# Side-chain recognition between a minibinder and an ASCH domain protein

A phenylalanine set in a loop, with a proline beside it, marked the binding site on this target, an ASCH domain-containing protein from Actinomycetes. Nearby lay a helical patch of methionines and alanines and several acidic side chains.

Target sequence: MTSKDLRTAPEFAGLPICEFAFPGPLREKLIAAILDGSKISTTATLIEFEVEQEKLPRVGEREVVVDSAGHGVAVIEMTEVRMDRLADVDLQHAVDEGEGFTTVAQWRAGHEDFWHSPDMRAAMKDPEFTVDDSTMLVLQRFKVIARLP

Starting 70-residue minibinder: SSEKEFFMSGGRFFQKLVRRFVAKKAKGDDSNEGFAEMQLKALRSLAKNYPDALRLYLSPEEFAALEKLA

Predicted complex (target, then binder):
Amino acid sequence: MTSKDLRTAPEFAGLPICEFAFPGPLREKLIAAILDGSKISTTATLIEFEVEQEKLPRVGEREVVVDSAGHGVAVIEMTEVRMDRLADVDLQHAVDEGEGFTTVAQWRAGHEDFWHSPDMRAAMKDPEFTVDDSTMLVLQRFKVIARLP
Amino acid sequence: SSEKEFFMSGGRFFQKLVRRFVAKKAKGDDSNEGFAEMQLKALRSLAKNYPDALRLYLSPEEFAALEKLA
């Protein structure tokens, strides 16, 4: 499945593809959460953008969310993009990730496990990559503006 | 396990890395220019540990290019 196939609706032609997780059960779980409204936020470190020399997302930008078969299932629009310290992440953002977190501590522990994994450290080009209270995060919120057949 | 599943949850960074790699190979560029050795190690690890997810994510030609790295 190519990005060309995912842009069959004329009004959404040319939108970038948004891929939560690799294809599989986790992606399907996250998509379900996006479609039922329980996932409306996502988190990355600022360093992830710097390593790949990527511009931060901007409010108003739209992306097509794809399922594990590569079919577009929703169009989302960024409603908030902010930077904050890891120590300052609020409960609402953690809950809004739609992954079942009910405390910031749970959210943080899960994210630290991911960020400190050997594969993440290798991809970041830093074998000792470590997050702490001062680590800058890019916190995004979004809304579903269309569901695709 | 939960660690493996969460890893995939936060993996937009990995998806960009994989896409950049396979796009270079699709242009006929067999060099690894533009990738640090540690990034090639991450790509090898992804190909070894998540082949079924990557086969769904990539075309057969793209997956074969990634598999050659491993």

In the starting complex, all three binder helices touched that phenylalanine, target F22, and helices 1 and 2 also met the patch around target A123. Each variant was made from the best design so far, the current lead, and compared with it. All structures and binding changes were computed predictions, and none was measured at the bench.

## 1. R20Y

Binder R20, in helix 1, formed a salt bridge with target E52. Its substitution by tyrosine gave a large predicted loss, and the starting design remained the lead. The variant could not be placed reliably on the target, possibly because a neutral ring could not replace the charge pair.

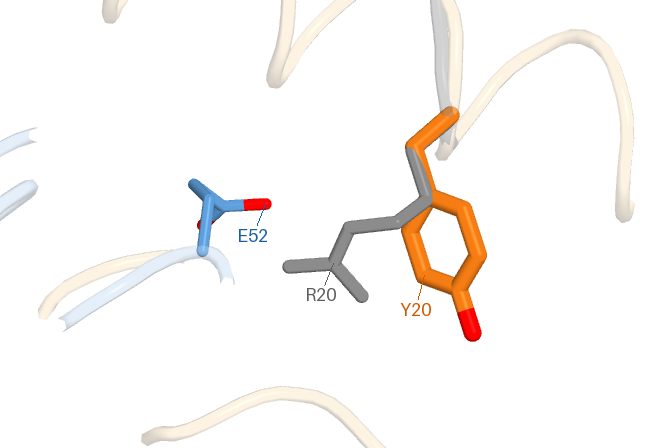
R20Y near target E52, with the variant laid onto the earlier pose (old side chain gray, new one orange, target residues blue). Dashes in these pictures mark polar contacts in a single prediction; the text counts only contacts that most of the models share.

## 2. F7P and L56R

Binder F7, in a loop, grazed target F114, while L56 in helix 3 rested on target P23. Together, F7P and L56R were predicted to boost binding greatly, and the variant became the current lead.

P7 had no persistent contact, and R56 stayed against P23. Elsewhere, binder E5, F6 and R12 gained packing on target P25, F22 and C18, respectively. Proline may have favored a useful loop shape, but neither substitution could be credited separately.

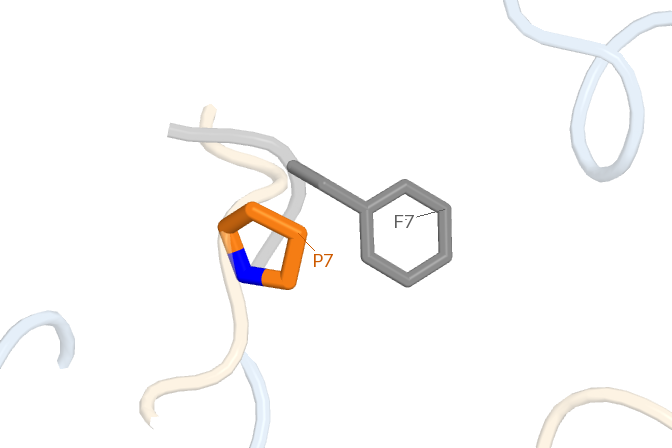
F7P, with the old binder laid onto the new pose and no target residue near enough to draw.

## 3. R12K

In helix 1, binder R12 lay against target C18 and E19 and paired with E63. Lysine left predicted binding essentially unchanged and was not adopted. K12 lost the packing but kept the salt bridge, suggesting that charge mattered most here.

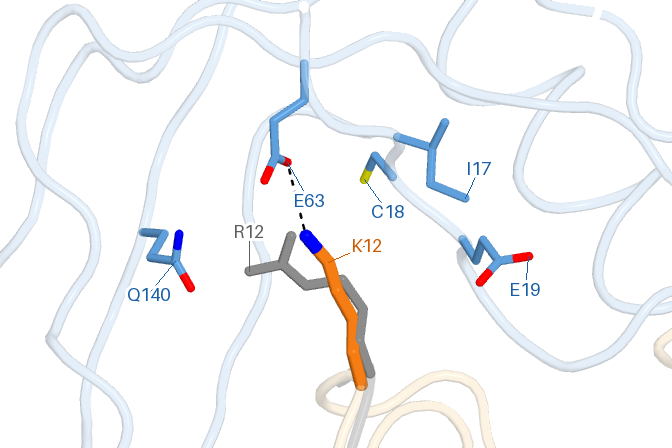
R12K with target C18, E19 and E63.

## 4. M38Y

Binder M38, in helix 2, touched target A122, K125 and P127. Predicted affinity was lower with tyrosine, so methionine stayed.

Y38 packed against target V51, A123 and K125 and hydrogen-bonded to E52. Although other contacts also appeared, binder F13 lost its packing on target E48 and M120, and binder R12 left target C18. The bulky ring may have made its contacts at the expense of better ones.

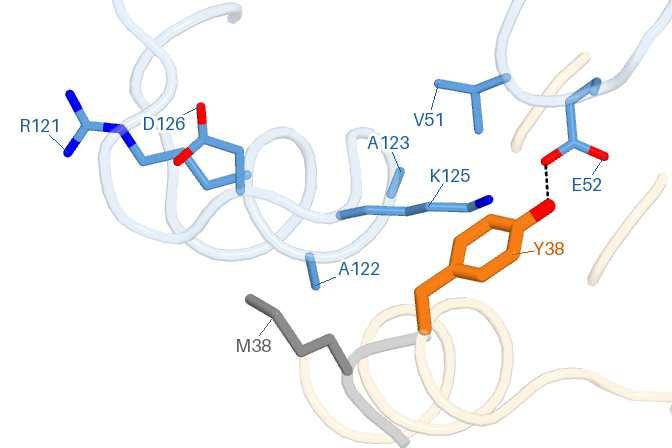
M38Y among target V51, E52, A122, A123 and K125.

## 5. A42V and R56S

Binder A42, in helix 2, sat against target A122 and A123, and binder R56 against target P23. Combining A42V with R56S was predicted to be very harmful, and both were discarded. No dependable bound arrangement emerged. Branched valine may have crowded the closely opposed helices, or serine may have been too short to cover P23.

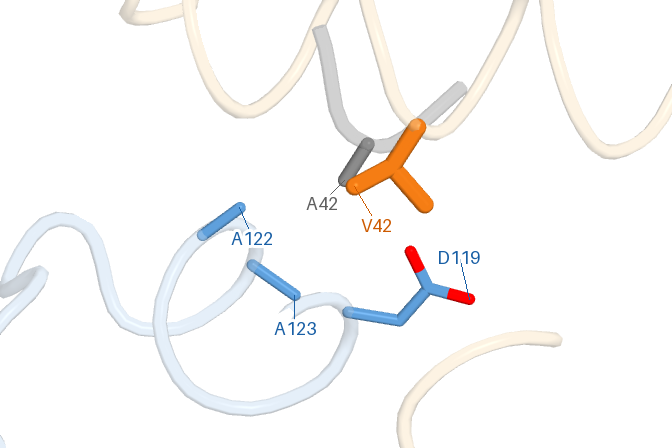
A42V facing target D119, A122 and A123.

## 6. M38Q and Y57R

This variant changed binder M38, beside target A122, K125 and P127, to glutamine, and binder Y57 to arginine. From helix 3, the tyrosine had contacted target E19, F22 and P23 and hydrogen-bonded to E19. Predicted binding was sharply reduced, and the lead stood.

The binder's position became uncertain. A charge beside the nonpolar F22 and P23 was a plausible cause, though this variant could not separate the substitutions.

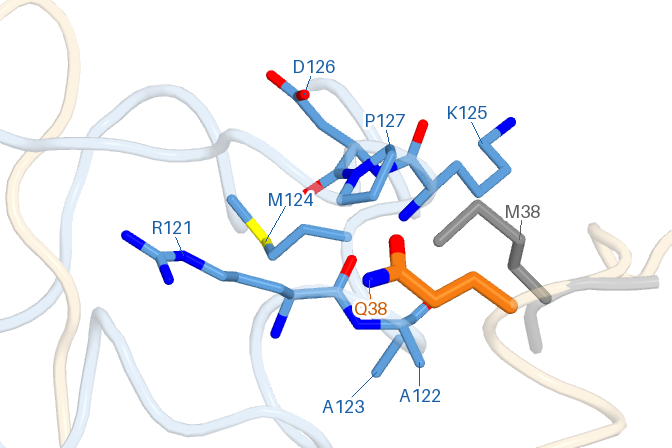
M38Q near target A122, K125 and P127, with the variant laid onto the earlier pose.

## 7. F13L and M38N

Binder F13, in helix 1, nestled among target E48, V51, E52, M120, A123 and M124, while binder M38 covered the adjoining A122, K125 and P127. F13L with M38N brought a large predicted loss and was set aside.

L13 reached only E52, M120 and A123, and N38 only K125. Binder Q39 also lost its hydrogen bonds to target E52 and the A123 backbone. The smaller side chains together appeared to loosen this whole region.

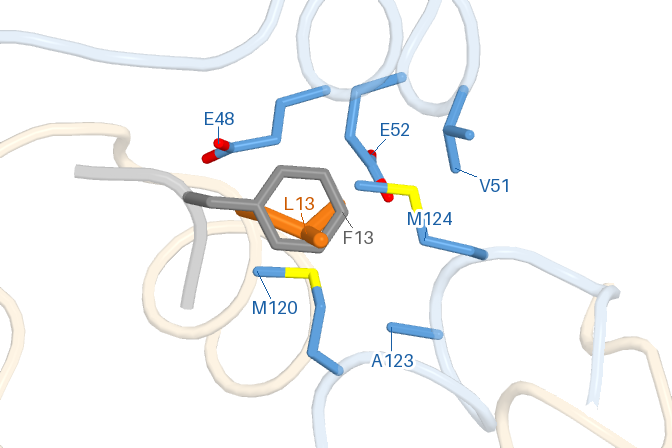
F13L amid target E48, V51, E52, M120, A123 and M124.

## 8. R20K

Lysine preserved the charge of binder R20, the partner of target E52. The substitution was predicted to diminish binding severely, and arginine was retained. The modelled complex was too uncertain to interpret, but charge alone seemed insufficient. Arginine's longer reach and paired hydrogen bonds may have been needed.

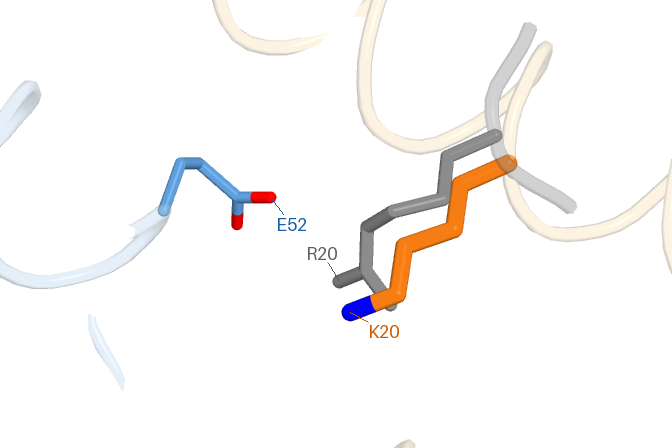
R20K beside target E52.

## 9. F13K

Lysine next replaced binder F13, whose ring lay between the target helices bearing E52 and M120. Predicted affinity was far lower, leaving the lead in place. No trustworthy binding geometry resulted. Despite the nearby glutamates, burying a charge against target M120, A123 and M124 was probably costly.

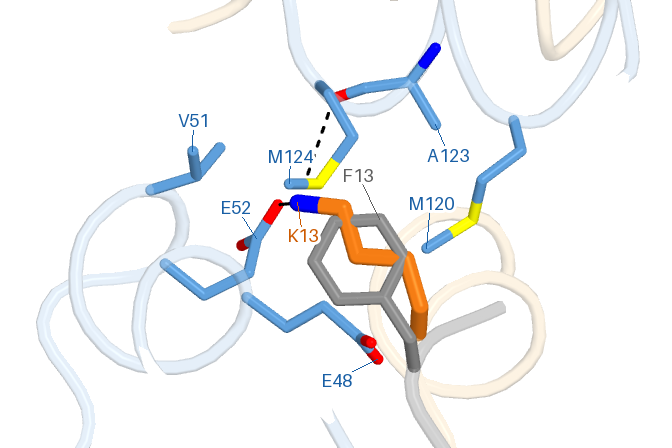
F13K with target E48, V51, E52, M120, A123 and M124.

## 10. F13W and Y57I

Tryptophan replaced binder F13 in the same hollow, and isoleucine replaced binder Y57 against target E19, F22 and P23. The pair was predicted to be strongly harmful and was not kept. The binder found no well-defined position. An oversized indole or a poorly fitting branched isoleucine could each have been responsible.

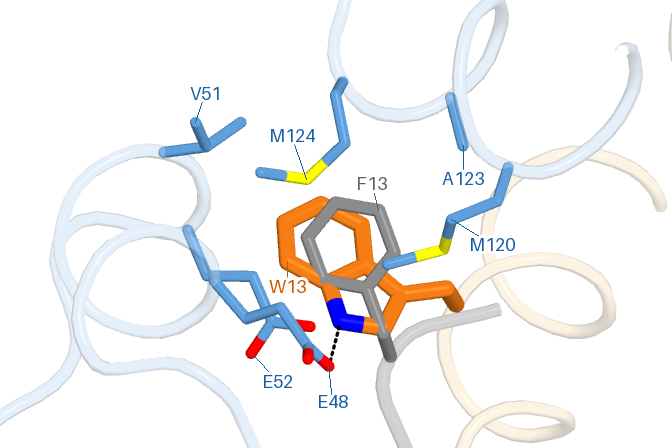
F13W surrounded by target E48, V51, E52, M120, A123 and M124.

## 11. A53W

Binder A53, in helix 3, only brushed target F22 and P23. Tryptophan produced a large predicted loss, so alanine remained.

W53 packed against both residues, and binder E5 gained contact with target L26. These added contacts did not explain the loss, although the large ring may have strained the fit.

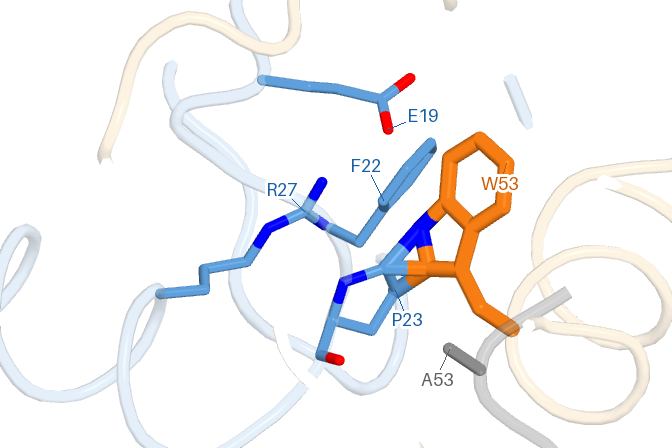
A53W near target E19, F22, P23 and R27.

## 12. R12Y

Tyrosine was substituted for binder R12, which touched target C18 and E19 and formed a salt bridge with E63. Predicted binding was reduced, and the lead was retained. Y12 preserved the packing but offered E63 only a hydrogen bond. Taken with R12K, this pointed to positive charge as the useful feature.

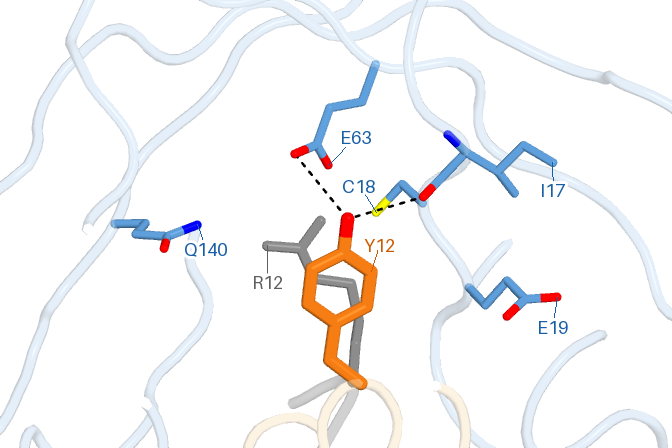
R12Y alongside target C18, E19 and E63.

## 13. F14L

Binder F14, in helix 1, contacted target F22, F114, D119, M120 and A123. Leucine was predicted to be helpful, and this variant became the current lead.

L14 kept the hydrophobic partners F22, F114 and M120 while giving up D119 and A123, and binder L46 now packed against D119. A smaller aliphatic side chain may have fitted more comfortably between the target's rings.

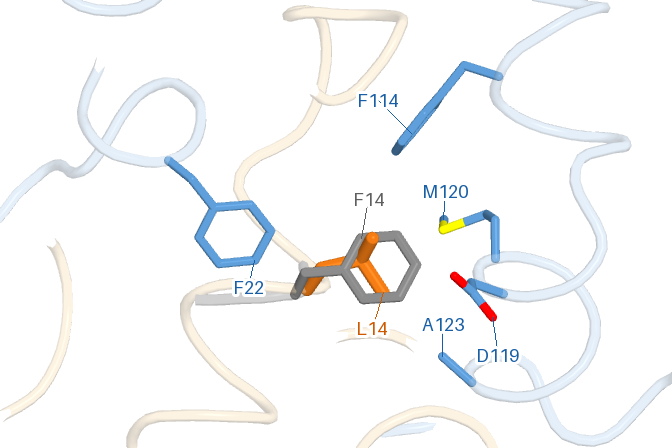
F14L among target F22, F114, D119, M120 and A123.

## 14. Y57M

Binder Y57 hydrogen-bonded to target E19 and lay across E19, F22 and P23. Methionine gave a predicted gain and was carried forward in the current lead.

M57 touched only F22 and P23. The backbone of binder G10 gained a hydrogen bond to target E99, while binder R56 lost one to the P23 backbone. Flexible, unbranched methionine may have conformed better to this nonpolar surface, and the tyrosine hydroxyl appeared dispensable.

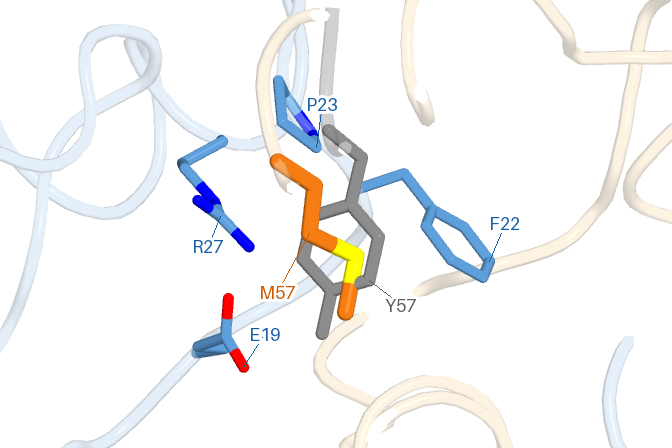
Y57M against target E19, F22, P23 and R27.

## 15. S9A

In the current lead, binder loop residue S9 made only glancing contact with target L26, E99 and F114. Alanine was predicted to be harmless but did not displace the lead. A9 lightly touched target A21, L26 and E99, and binder P7 lost its packing on F114. The serine hydroxyl seemed to contribute little.

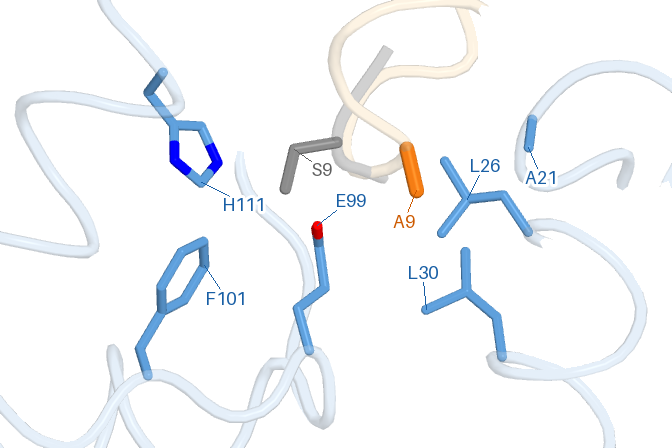
S9A near target A21, L26 and E99.

## 16. M38Q

Glutamine, this time alone, replaced binder M38 against target A122, K125 and P127. Predicted binding was about the same, and the lead kept methionine.

Q38 retained A122 and K125, suggesting that contact with P127 was expendable. The result also implicated Y57R in the predicted loss of variant 6, although the lead had since changed.

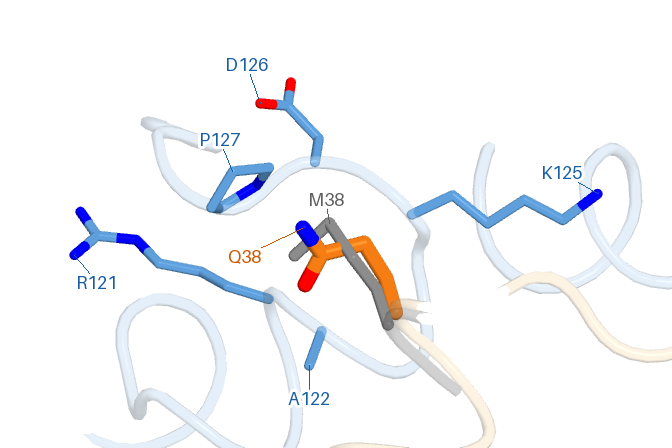
M38Q beside target A122, K125 and P127.

## 17. M38V

Valine put a short, branched side chain where binder M38 met target A122, K125 and P127. Predicted affinity held roughly level, and the substitution was not taken up. V38 kept A122 and K125, and binder A42 gained contact with target D119. Modest packing apparently sufficed at this position.

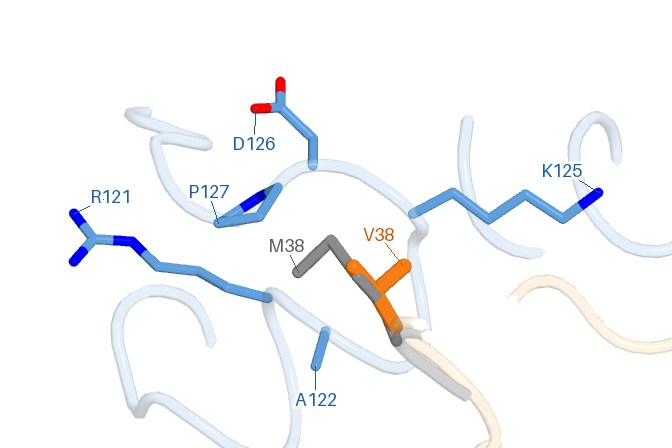
M38V with target A122, K125 and P127.

## The best design and what the target favors

Variant 14 was the best overall. It carried F7P, F14L, L56R and Y57M, its interface was modelled with confidence, and its predicted binding was greatly improved over the start.

Final sequence: SSEKEFPMSGGRFLQKLVRRFVAKKAKGDDSNEGFAEMQLKALRSLAKNYPDALRRMLSPEEFAALEKLA

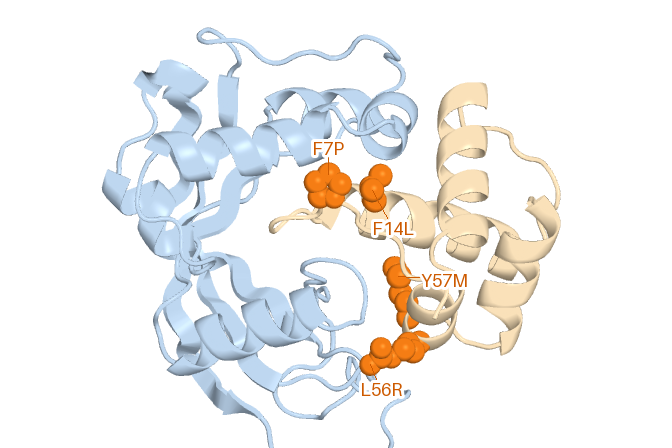
The final complex, with the target pale blue, the binder pale orange and the side chains that differ from the start as orange spheres.

The predictions favored a hydrophobic center built from closely fitted side chains. On the binder, this meant phenylalanine at position 13 against target M120, A123 and M124, leucine at 14 against target F22, F114 and M120, and methionine at 57 over target F22 and P23. Binder P7 and R56 were favored as a pair.

Around that center, the predictions favored positive charges facing the target's glutamates. Binder position 12 accepted arginine or lysine opposite E63, whereas position 20 preferred arginine specifically opposite E52. Binder Q15, K16, R19, Q39 and S45 supplied further polar contacts but were never varied. Binder position 9 tolerated alanine, and position 38 tolerated glutamine or valine.

The predictions argued against tyrosine at binder positions 12, 20 and 38, lysine at 13 or 20, and tryptophan at 53. Leucine or tryptophan at 13, asparagine at 38, valine at 42, serine at 56, and arginine or isoleucine at 57 were disfavored only in pairs, so their individual effects remained uncertain. Matching the shape and charge of the site was a better guide to predicted affinity than adding contacts.